The target is a BLUF domain-containing protein from the Bacteroidota/Chlorobiota group.

Target sequence: MVYAALYASRPIQPMSEEDLAEILAVSRRKNAERGITGRLVYAATEGEVGLFAQWIEGEDWRVRELLYFSILCDARHAFVGRPFEGPIERRQFPSWTMEFERLGSEEIVSAEIDSLVARAHTIRPQAKRKMRMSPEATRRRHAPTG

Starting binder sequence: QKIDLEKVKTPKEFLQKLAQLIAEALESDDKKEKLKEIREFVRAYRKQNHPDFLQEIKNNPKHRKALSALFDILESIFDNQ

Backbone model:
């Protein structure tokens, strides 16, 4: 049994390429030590702080420790809406301690979030967590399609 | 509000203090600052001599259940306005 979490957040200041490289290096090292795999995406419009979304997966205690004691409490960003979390049948990114991709726009990040939520619903046997998109007002919150 | 690690030595004491801090965060108008306080407490406890404190908690079923409940309460902060 695998446990997954997905959140969106906004950094408190724009992210440089050096900032992103440092975050990714630290994340990959710590994830390897904890048996966590996942995917991190980021997009920013020029002059804006941008939007992160991250999926993490692994043993439930390790995922929840990372989510609540490292990610949620990190002062360098603020969550957008409620994190999604719960059991899933199998890892979605098993080859990656943290796959990273810079996306072209926040709309594409939002579409990625919707896609990941929909995927999680197909492999989750029971309770599902709704992912909240805060006041960016960029897209309707989507129910899973399919 | 002051974190006193001289009185937080065992997993049970850790969970009791964590529960207190989470309850304070639920009632606070400044949830960002309270969440920062929780992070600082956990990091300080881990540095004290508990580098993998989750393993210590995981070995006791009552403590595992208590921590899981505390995580559920933390998640609910996002439902309260």
């Amino acid at each position: 049994m695998v446990y997954a979490a997905l959140y969106a957040s906004r950094p408190i200041q724009p992210m440089s390429e050096e900032d992103l490289a440092e975050i990714l290096a630290v994340s990959r090292r710590k994830n390897a030590e904890r048996g966590i795999t996942g995917r991190l995406v980021y997009a920013a419009t020029e002059g804006e702080v941008g939007l992160f979304a991250q999926w993490i997966e692994g043993e439930d205690w390790r995922v929840r420790e990372l989510l609540y004691f490292s990610i949620l409490c990190d002062a360098r960003h603020a969550f957008v809406g409620r994190p999604f979390e719960g059991p899933i049948e199998r890892r979605q990114f098993p080859s990656w301690t943290m796959e990273f991709e810079r996306l072209g726009s926040e709309e594409i990040v939002s579409a990625e979030i919707d896609s990941l939520v929909a995927r999680a619903h197909t492999i989750r046997p029971q309770a599902k967590r709704k992912m909240r998109m805060s006041p960016e007002a960029t897209r309707r919150r989507h129910a899973p399609t399919g | 509000q002051k974190i006193d690690l001289e009185k937080v030595k065992t997993p049970k004491e850790f969970l009791q203090k964590l529960a207190q801090l989470i309850a304070e965060a639920l009632e606070s108008d400044d949830k960002k600052e309270k969440l920062k306080e929780i992070r600082e407490f956990v990091r300080a406890y881990r540095k004290q001599n508990h580098p993998d404190f989750l393993q210590e908690i995981k070995n006791n079923p009552k403590h595992r259940k208590a921590l899981s409940a505390l995580f559920d309460i933390l998640e609910s902060i996002f439902d309260n306005q």

Every structure and binding outcome here comes from computation, not from experiment.

How would you describe the predicted impact of R39K on binding?

Result: Negative, most likely. In the starting sequence, R39 on the binder's second helix rests against target C73. With lysine there, the binder cannot be placed reliably on the target. The positive charge is unchanged, so arginine's longer reach or flat guanidinium group may be what matters. The starting sequence remains the parent.

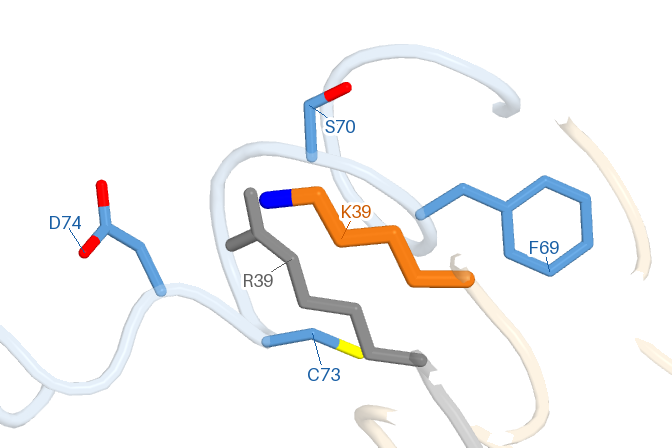
R39K is shown near target F69, S70, C73 and D74, with the old side chain gray, the new one orange and target residues blue. Only one of the repeated predictions is pictured each time, with dashes for its possible hydrogen bonds; some don't hold up in repeat predictions, and the text doesn't count them.

What is the expected binding outcome of F71S relative to the parent sequence?

Result: Likely severely impaired. F71, on the binder's fourth helix, lies against R64, E65, Y68 and F69 of a target helix. The serine design has no dependable binding mode. A small polar side chain probably cannot replace a ring that covers both aromatic neighbors and the stems of charged ones. F71 stays.

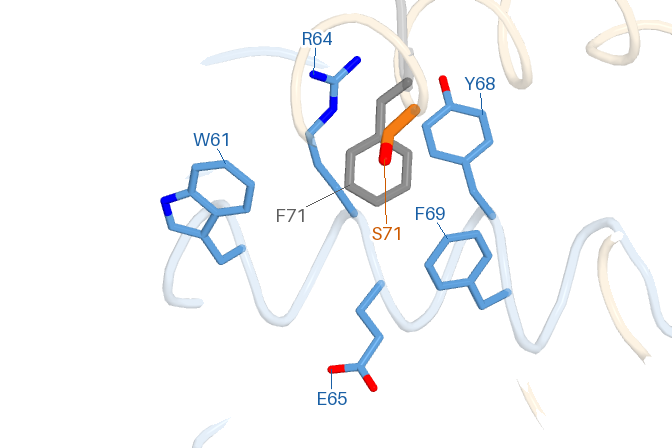
The F71S design is laid onto its parent's pose, with target W61, R64, E65, Y68 and F69.

Before I order L18G, is it predicted to hurt binding?

Result: Yes, modelled binding suffers badly. L18 reaches from the binder's first helix to target F69, and with glycine the arrangement of the complex becomes uncertain. Glycine removes the hydrophobic side chain and also favors helices poorly, so the damage could lie in the binder's fold as well as at the interface. The mutation is dropped.

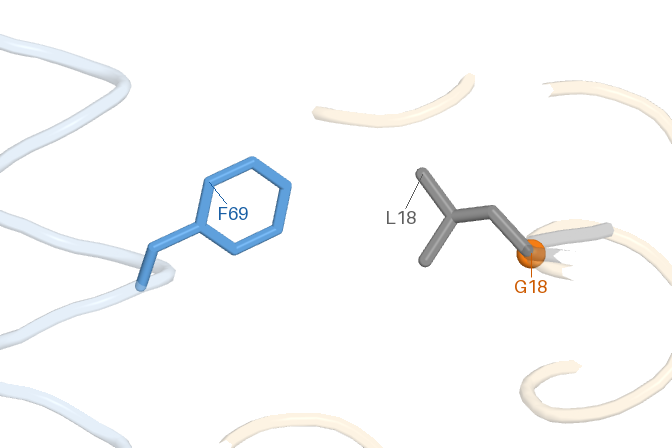
The L18G design is superimposed on its parent's pose beside target F69.

Is the V42I design worth pursuing for binding?

Result: Not for binding, which is predicted to be about the same. Valine and isoleucine at this position in the binder's second helix both touch target F69, while binder L18 loses its contact with that ring. The extra methyl group seems to fit without adding any net benefit. The parent sequence keeps valine.

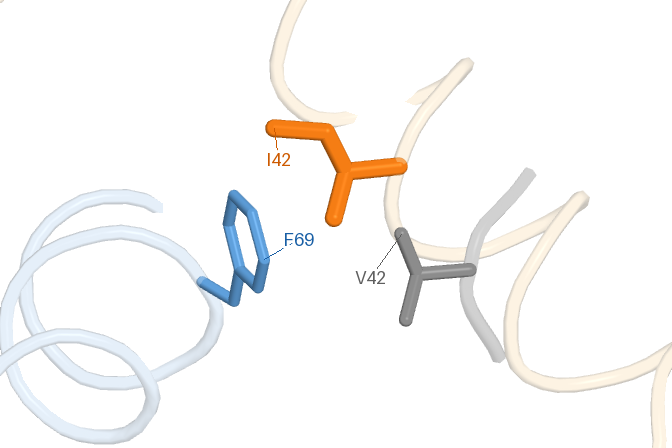
V42I is shown next to target F69.

How would you rate L74Y as a modification to binding?

Result: Very harmful, most likely. L74, on the binder's fourth helix, makes a hydrophobic contact with target Y68. The tyrosine design yields no trustworthy complex, so its contacts are unknown. A longer, rigid ring with a polar tip may be hard to accommodate where leucine fits. L74 is retained.

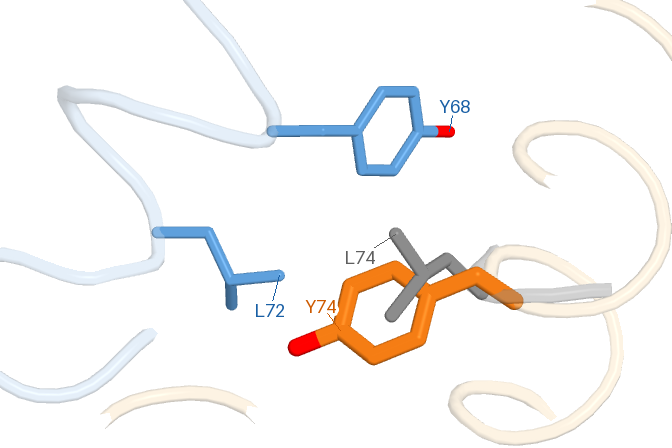
L74Y is shown with target Y68 and L72.

What impact is F78M expected to have on binding?

Result: A negative one. Binder F78, further along the fourth helix, nestles among target L72, F79, R82 and P83. With methionine, the binder's position is no longer well defined. Methionine is hydrophobic too, which suggests that this patch prefers a broad, rigid ring to a flexible chain. The parent sequence is unchanged.

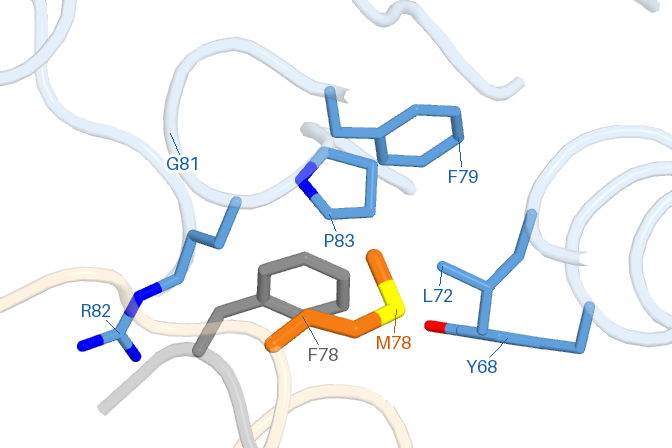
F78M is shown among target Y68, L72, F79, G81, R82 and P83.

How is L74I predicted to bind relative to the parent sequence?

Result: Binding is likely impaired. Binder L74 touches target Y68, but the isoleucine design gives no reliable placement. Isoleucine has the same size as leucine, yet branches nearer the backbone and suits helices less well. Together with L74Y, this suggests that the position depends on leucine's particular shape. Leucine stays.

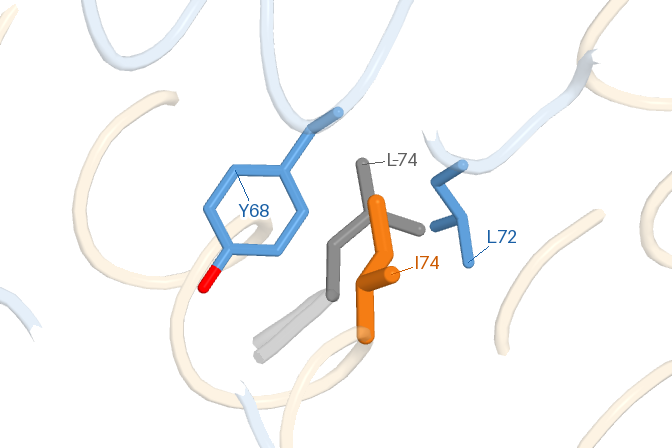
L74I is shown beside target Y68 and L72.

Before L54Y goes on the order sheet, is it expected to hurt binding?

Result: No, it is predicted to help greatly. L54, on the binder's third helix, only leans against target E65. Tyrosine donates a hydrogen bond to E65 and also lies against target W61, so it plausibly suits a spot where an acid adjoins an aromatic ring.

The binder shifts as well. Its K32 and K36 gain contact with target C73, and K32 adds a hydrogen bond to the backbone of target D74. Binder L18 leaves target F69, and binder R39 leaves target C73. Some of the gain may come from this repositioning. The L54Y design becomes the parent sequence.

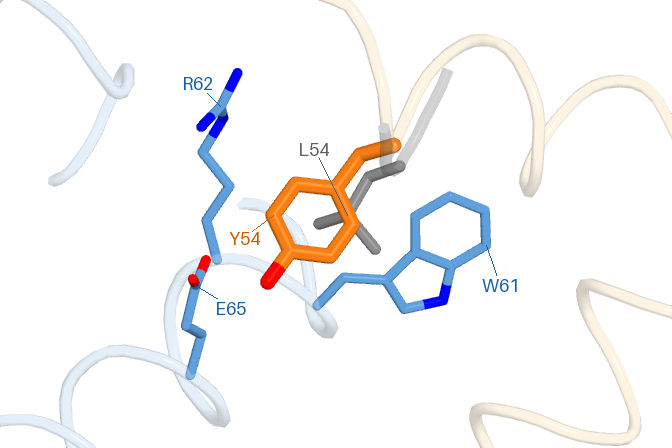
L54Y is shown with target W61, R62 and E65, with the old binder laid onto the new pose.

Is Y54V worth pursuing for binding?

Result: No, its computed binding is far worse. Valine still touches target W61 and E65, but cannot make tyrosine's hydrogen bond to E65. The binder shifts again: its L18 and R39 regain their earlier contacts and its F53 meets target F69, while its K32 loses target C73 and the backbone of D74 and H77. Since both leucine and valine trail tyrosine, the ring and hydroxyl probably offer something an aliphatic side chain cannot. Y54 is kept.

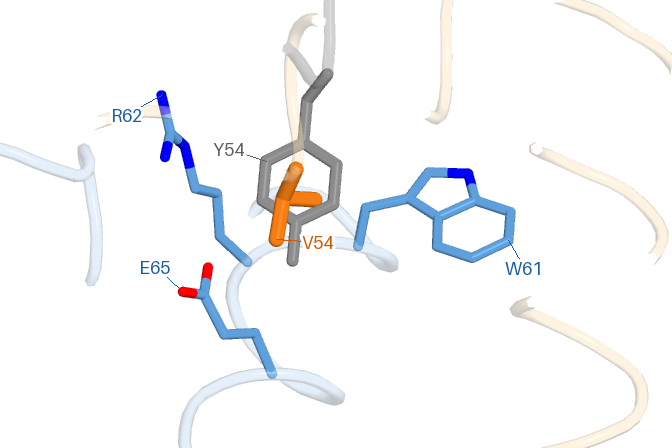
Y54V is shown with target W61, R62 and E65.

How does E75K rate as a change to binding?

Result: Harmful, most likely. In the parent sequence, E75 on the binder's fourth helix forms salt bridges with target R64 and R82, although it also sits near the like-charged target E85. Lysine touches E85 but gives up those bridges. Binder K32 also loses its hold on target C73, D74 and H77, while binder R39 returns to C73. Pairing with the arginines appears to matter more than avoiding the acid, and E75 stays.

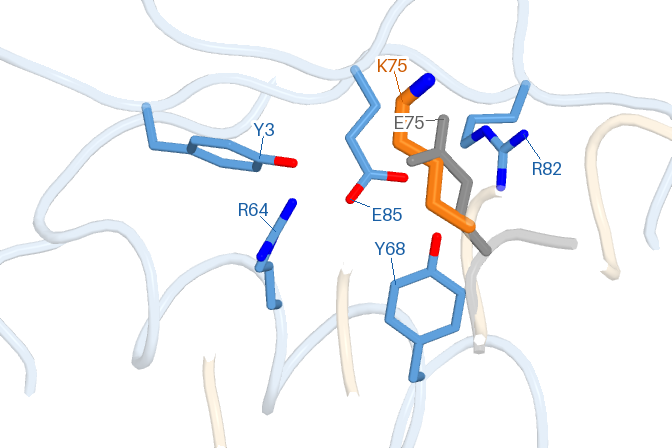
E75K is shown among target Y3, R64, Y68, R82 and E85.

How would you describe the modelled impact of K58Q?

Result: Strongly negative. K58, on the binder's third helix, forms a salt bridge with target E59 and runs alongside target W61. The glutamine design has no convincing docked arrangement. Shorter and neutral, glutamine probably cannot match lysine's combination of a charged tip for the acid and a long stem for the ring. The mutation is not carried forward.

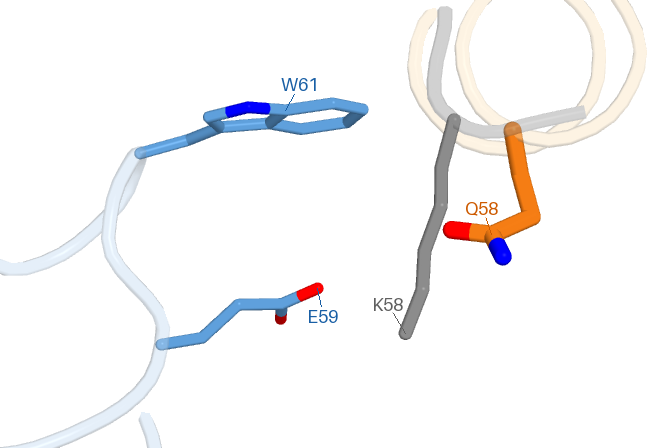
The K58Q design is overlaid on its parent's pose, with target E59 and W61.

What binding outcome is expected for D79Y against the parent sequence?

Result: Likely heavily impaired. D79, near the end of the binder's fourth helix, forms a salt bridge with target R82. Tyrosine trades this for contact with target R82 and P83 and a backbone hydrogen bond with R82. Elsewhere, binder K32 loses target C73 and D74, and binder L35 loses target L72. The added surface apparently does not repay the lost charge pair and the loosening of the second helix's contacts. D79 remains.

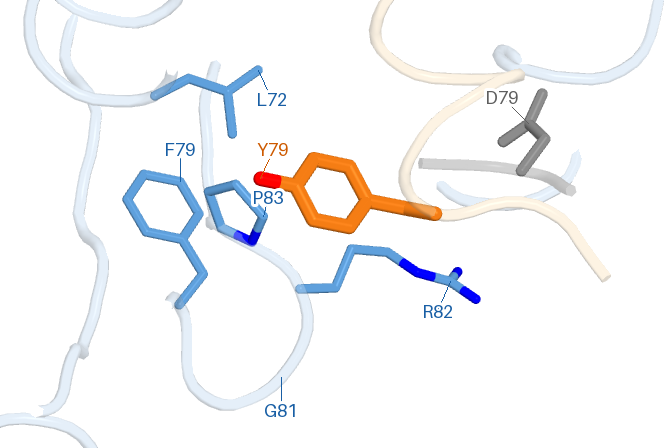
D79Y is shown with target L72, F79, G81, R82 and P83.

If I order D72Q, should I expect binding to suffer?

Result: Yes, it is predicted to suffer a great deal. D72, on the binder's fourth helix, forms a salt bridge with target R64, whereas glutamine makes no lasting contact with the target. R64 also loses its backbone hydrogen bond with binder F71 and its salt bridge with binder E75. Binder L35 and R39 pick up target C73, without rescuing the design. The aspartate may hold R64 in place for its other partners, and it is retained.

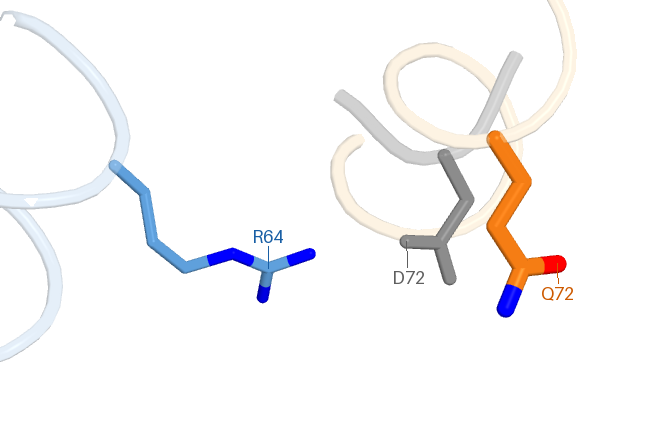
D72Q is shown opposite target R64.

Does R39D merit pursuing for binding?

Result: No, it is predicted to bind much worse. In the current parent sequence, binder R39 lies against target F69, while aspartate touches target C73 instead. Binder K36, E75 and F78 lose contact with target C73, E85 and Y68 respectively, although binder L18 gains F69 and E75 gains Y68. Lysine also did worse here in the starting sequence, so arginine's length and shape may count for more than charge alone. R39 stays.

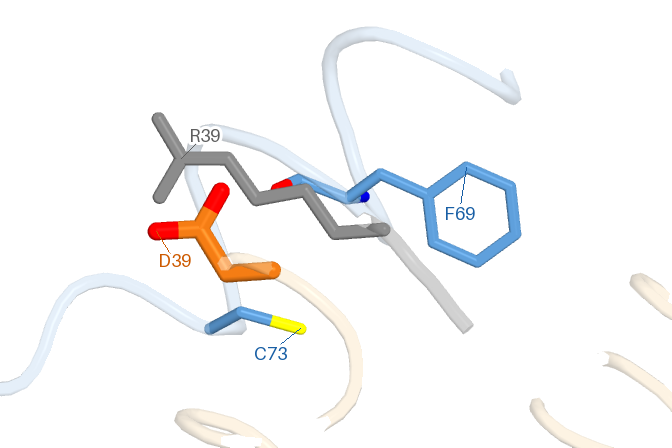
R39D is shown near target F69 and C73.

What rating would you give I77L for binding?

Result: Very harmful, most likely. I77, on the binder's fourth helix, only grazes target Y68, and leucine has no persistent target contact. Binder K32 loses target C73 and D74, and binder F78 loses target R82. The position's own contacts do not explain so large a drop, though altered packing within the binder might. The parent sequence keeps isoleucine.

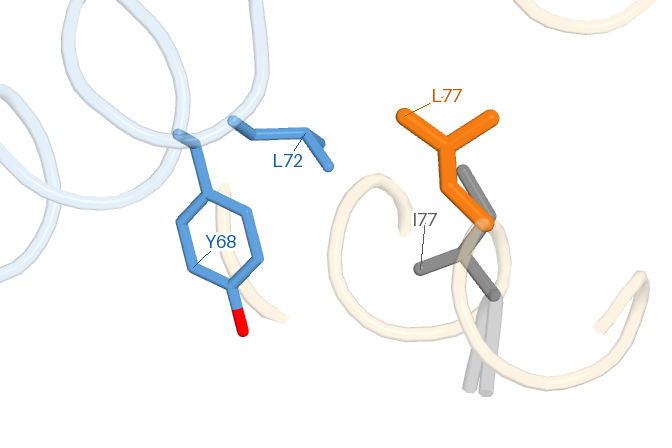
I77L is shown with target Y68 and L72.

How would you describe the expected impact of K36R on binding?

Result: Positive, most likely. K36, on the binder's second helix, touches C73 in a target loop. Arginine preserves that contact and adds a hydrogen bond to the backbone of C73, plausibly because its guanidinium group reaches the carbonyl more readily. Binder K58 also settles against target E59. The design improves even though binder V42 leaves target F69 and binder R43 approaches the like-charged target K30. K36R is carried forward.

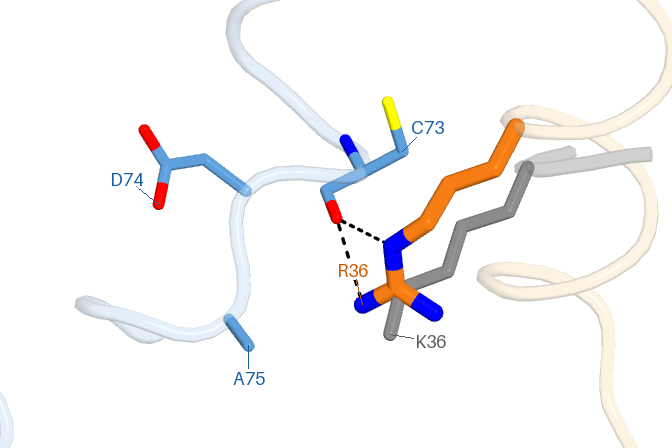
K36R is shown beside target C73, D74 and A75.

The best design overall is K36R/L54Y. It is predicted to bind far better than the starting sequence, and its interface is modelled with confidence.

Final binder sequence: QKIDLEKVKTPKEFLQKLAQLIAEALESDDKKEKLREIREFVRAYRKQNHPDFYQEIKNNPKHRKALSALFDILESIFDNQ

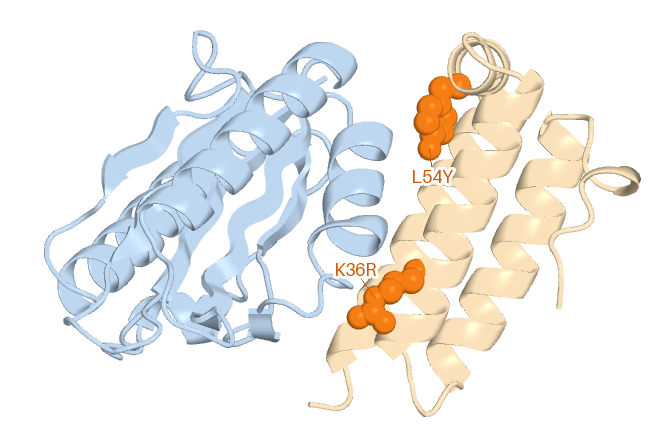
The whole final complex is shown with the target pale blue, the binder pale orange and the side chains changed by K36R/L54Y as orange spheres.

What does this target want from a binder?

The predictions favor well-fitted hydrophobic side chains across target W61, Y68, F69 and L72. That means phenylalanine at binder positions 71 and 78 and leucine at 74, with binder L35, I38 and L67 adding untested contacts. Around this center, they favor tyrosine at binder position 54 for target W61 and E65, lysine at 58 for target E59, and acids at 72, 75 and 79 for target R64 and R82. On the binder's second helix, K32 and R36 hydrogen-bond to the target backbone at C73, D74 and H77, and arginine is preferred at 39, beside target F69.

The predictions argue against replacing the aromatic anchors with smaller or more flexible side chains, removing the paired charges, or putting glycine at binder position 18. Even conservative mutations such as R39K, L74I and I77L weaken modelled binding, so shape deserves as much attention as chemical class.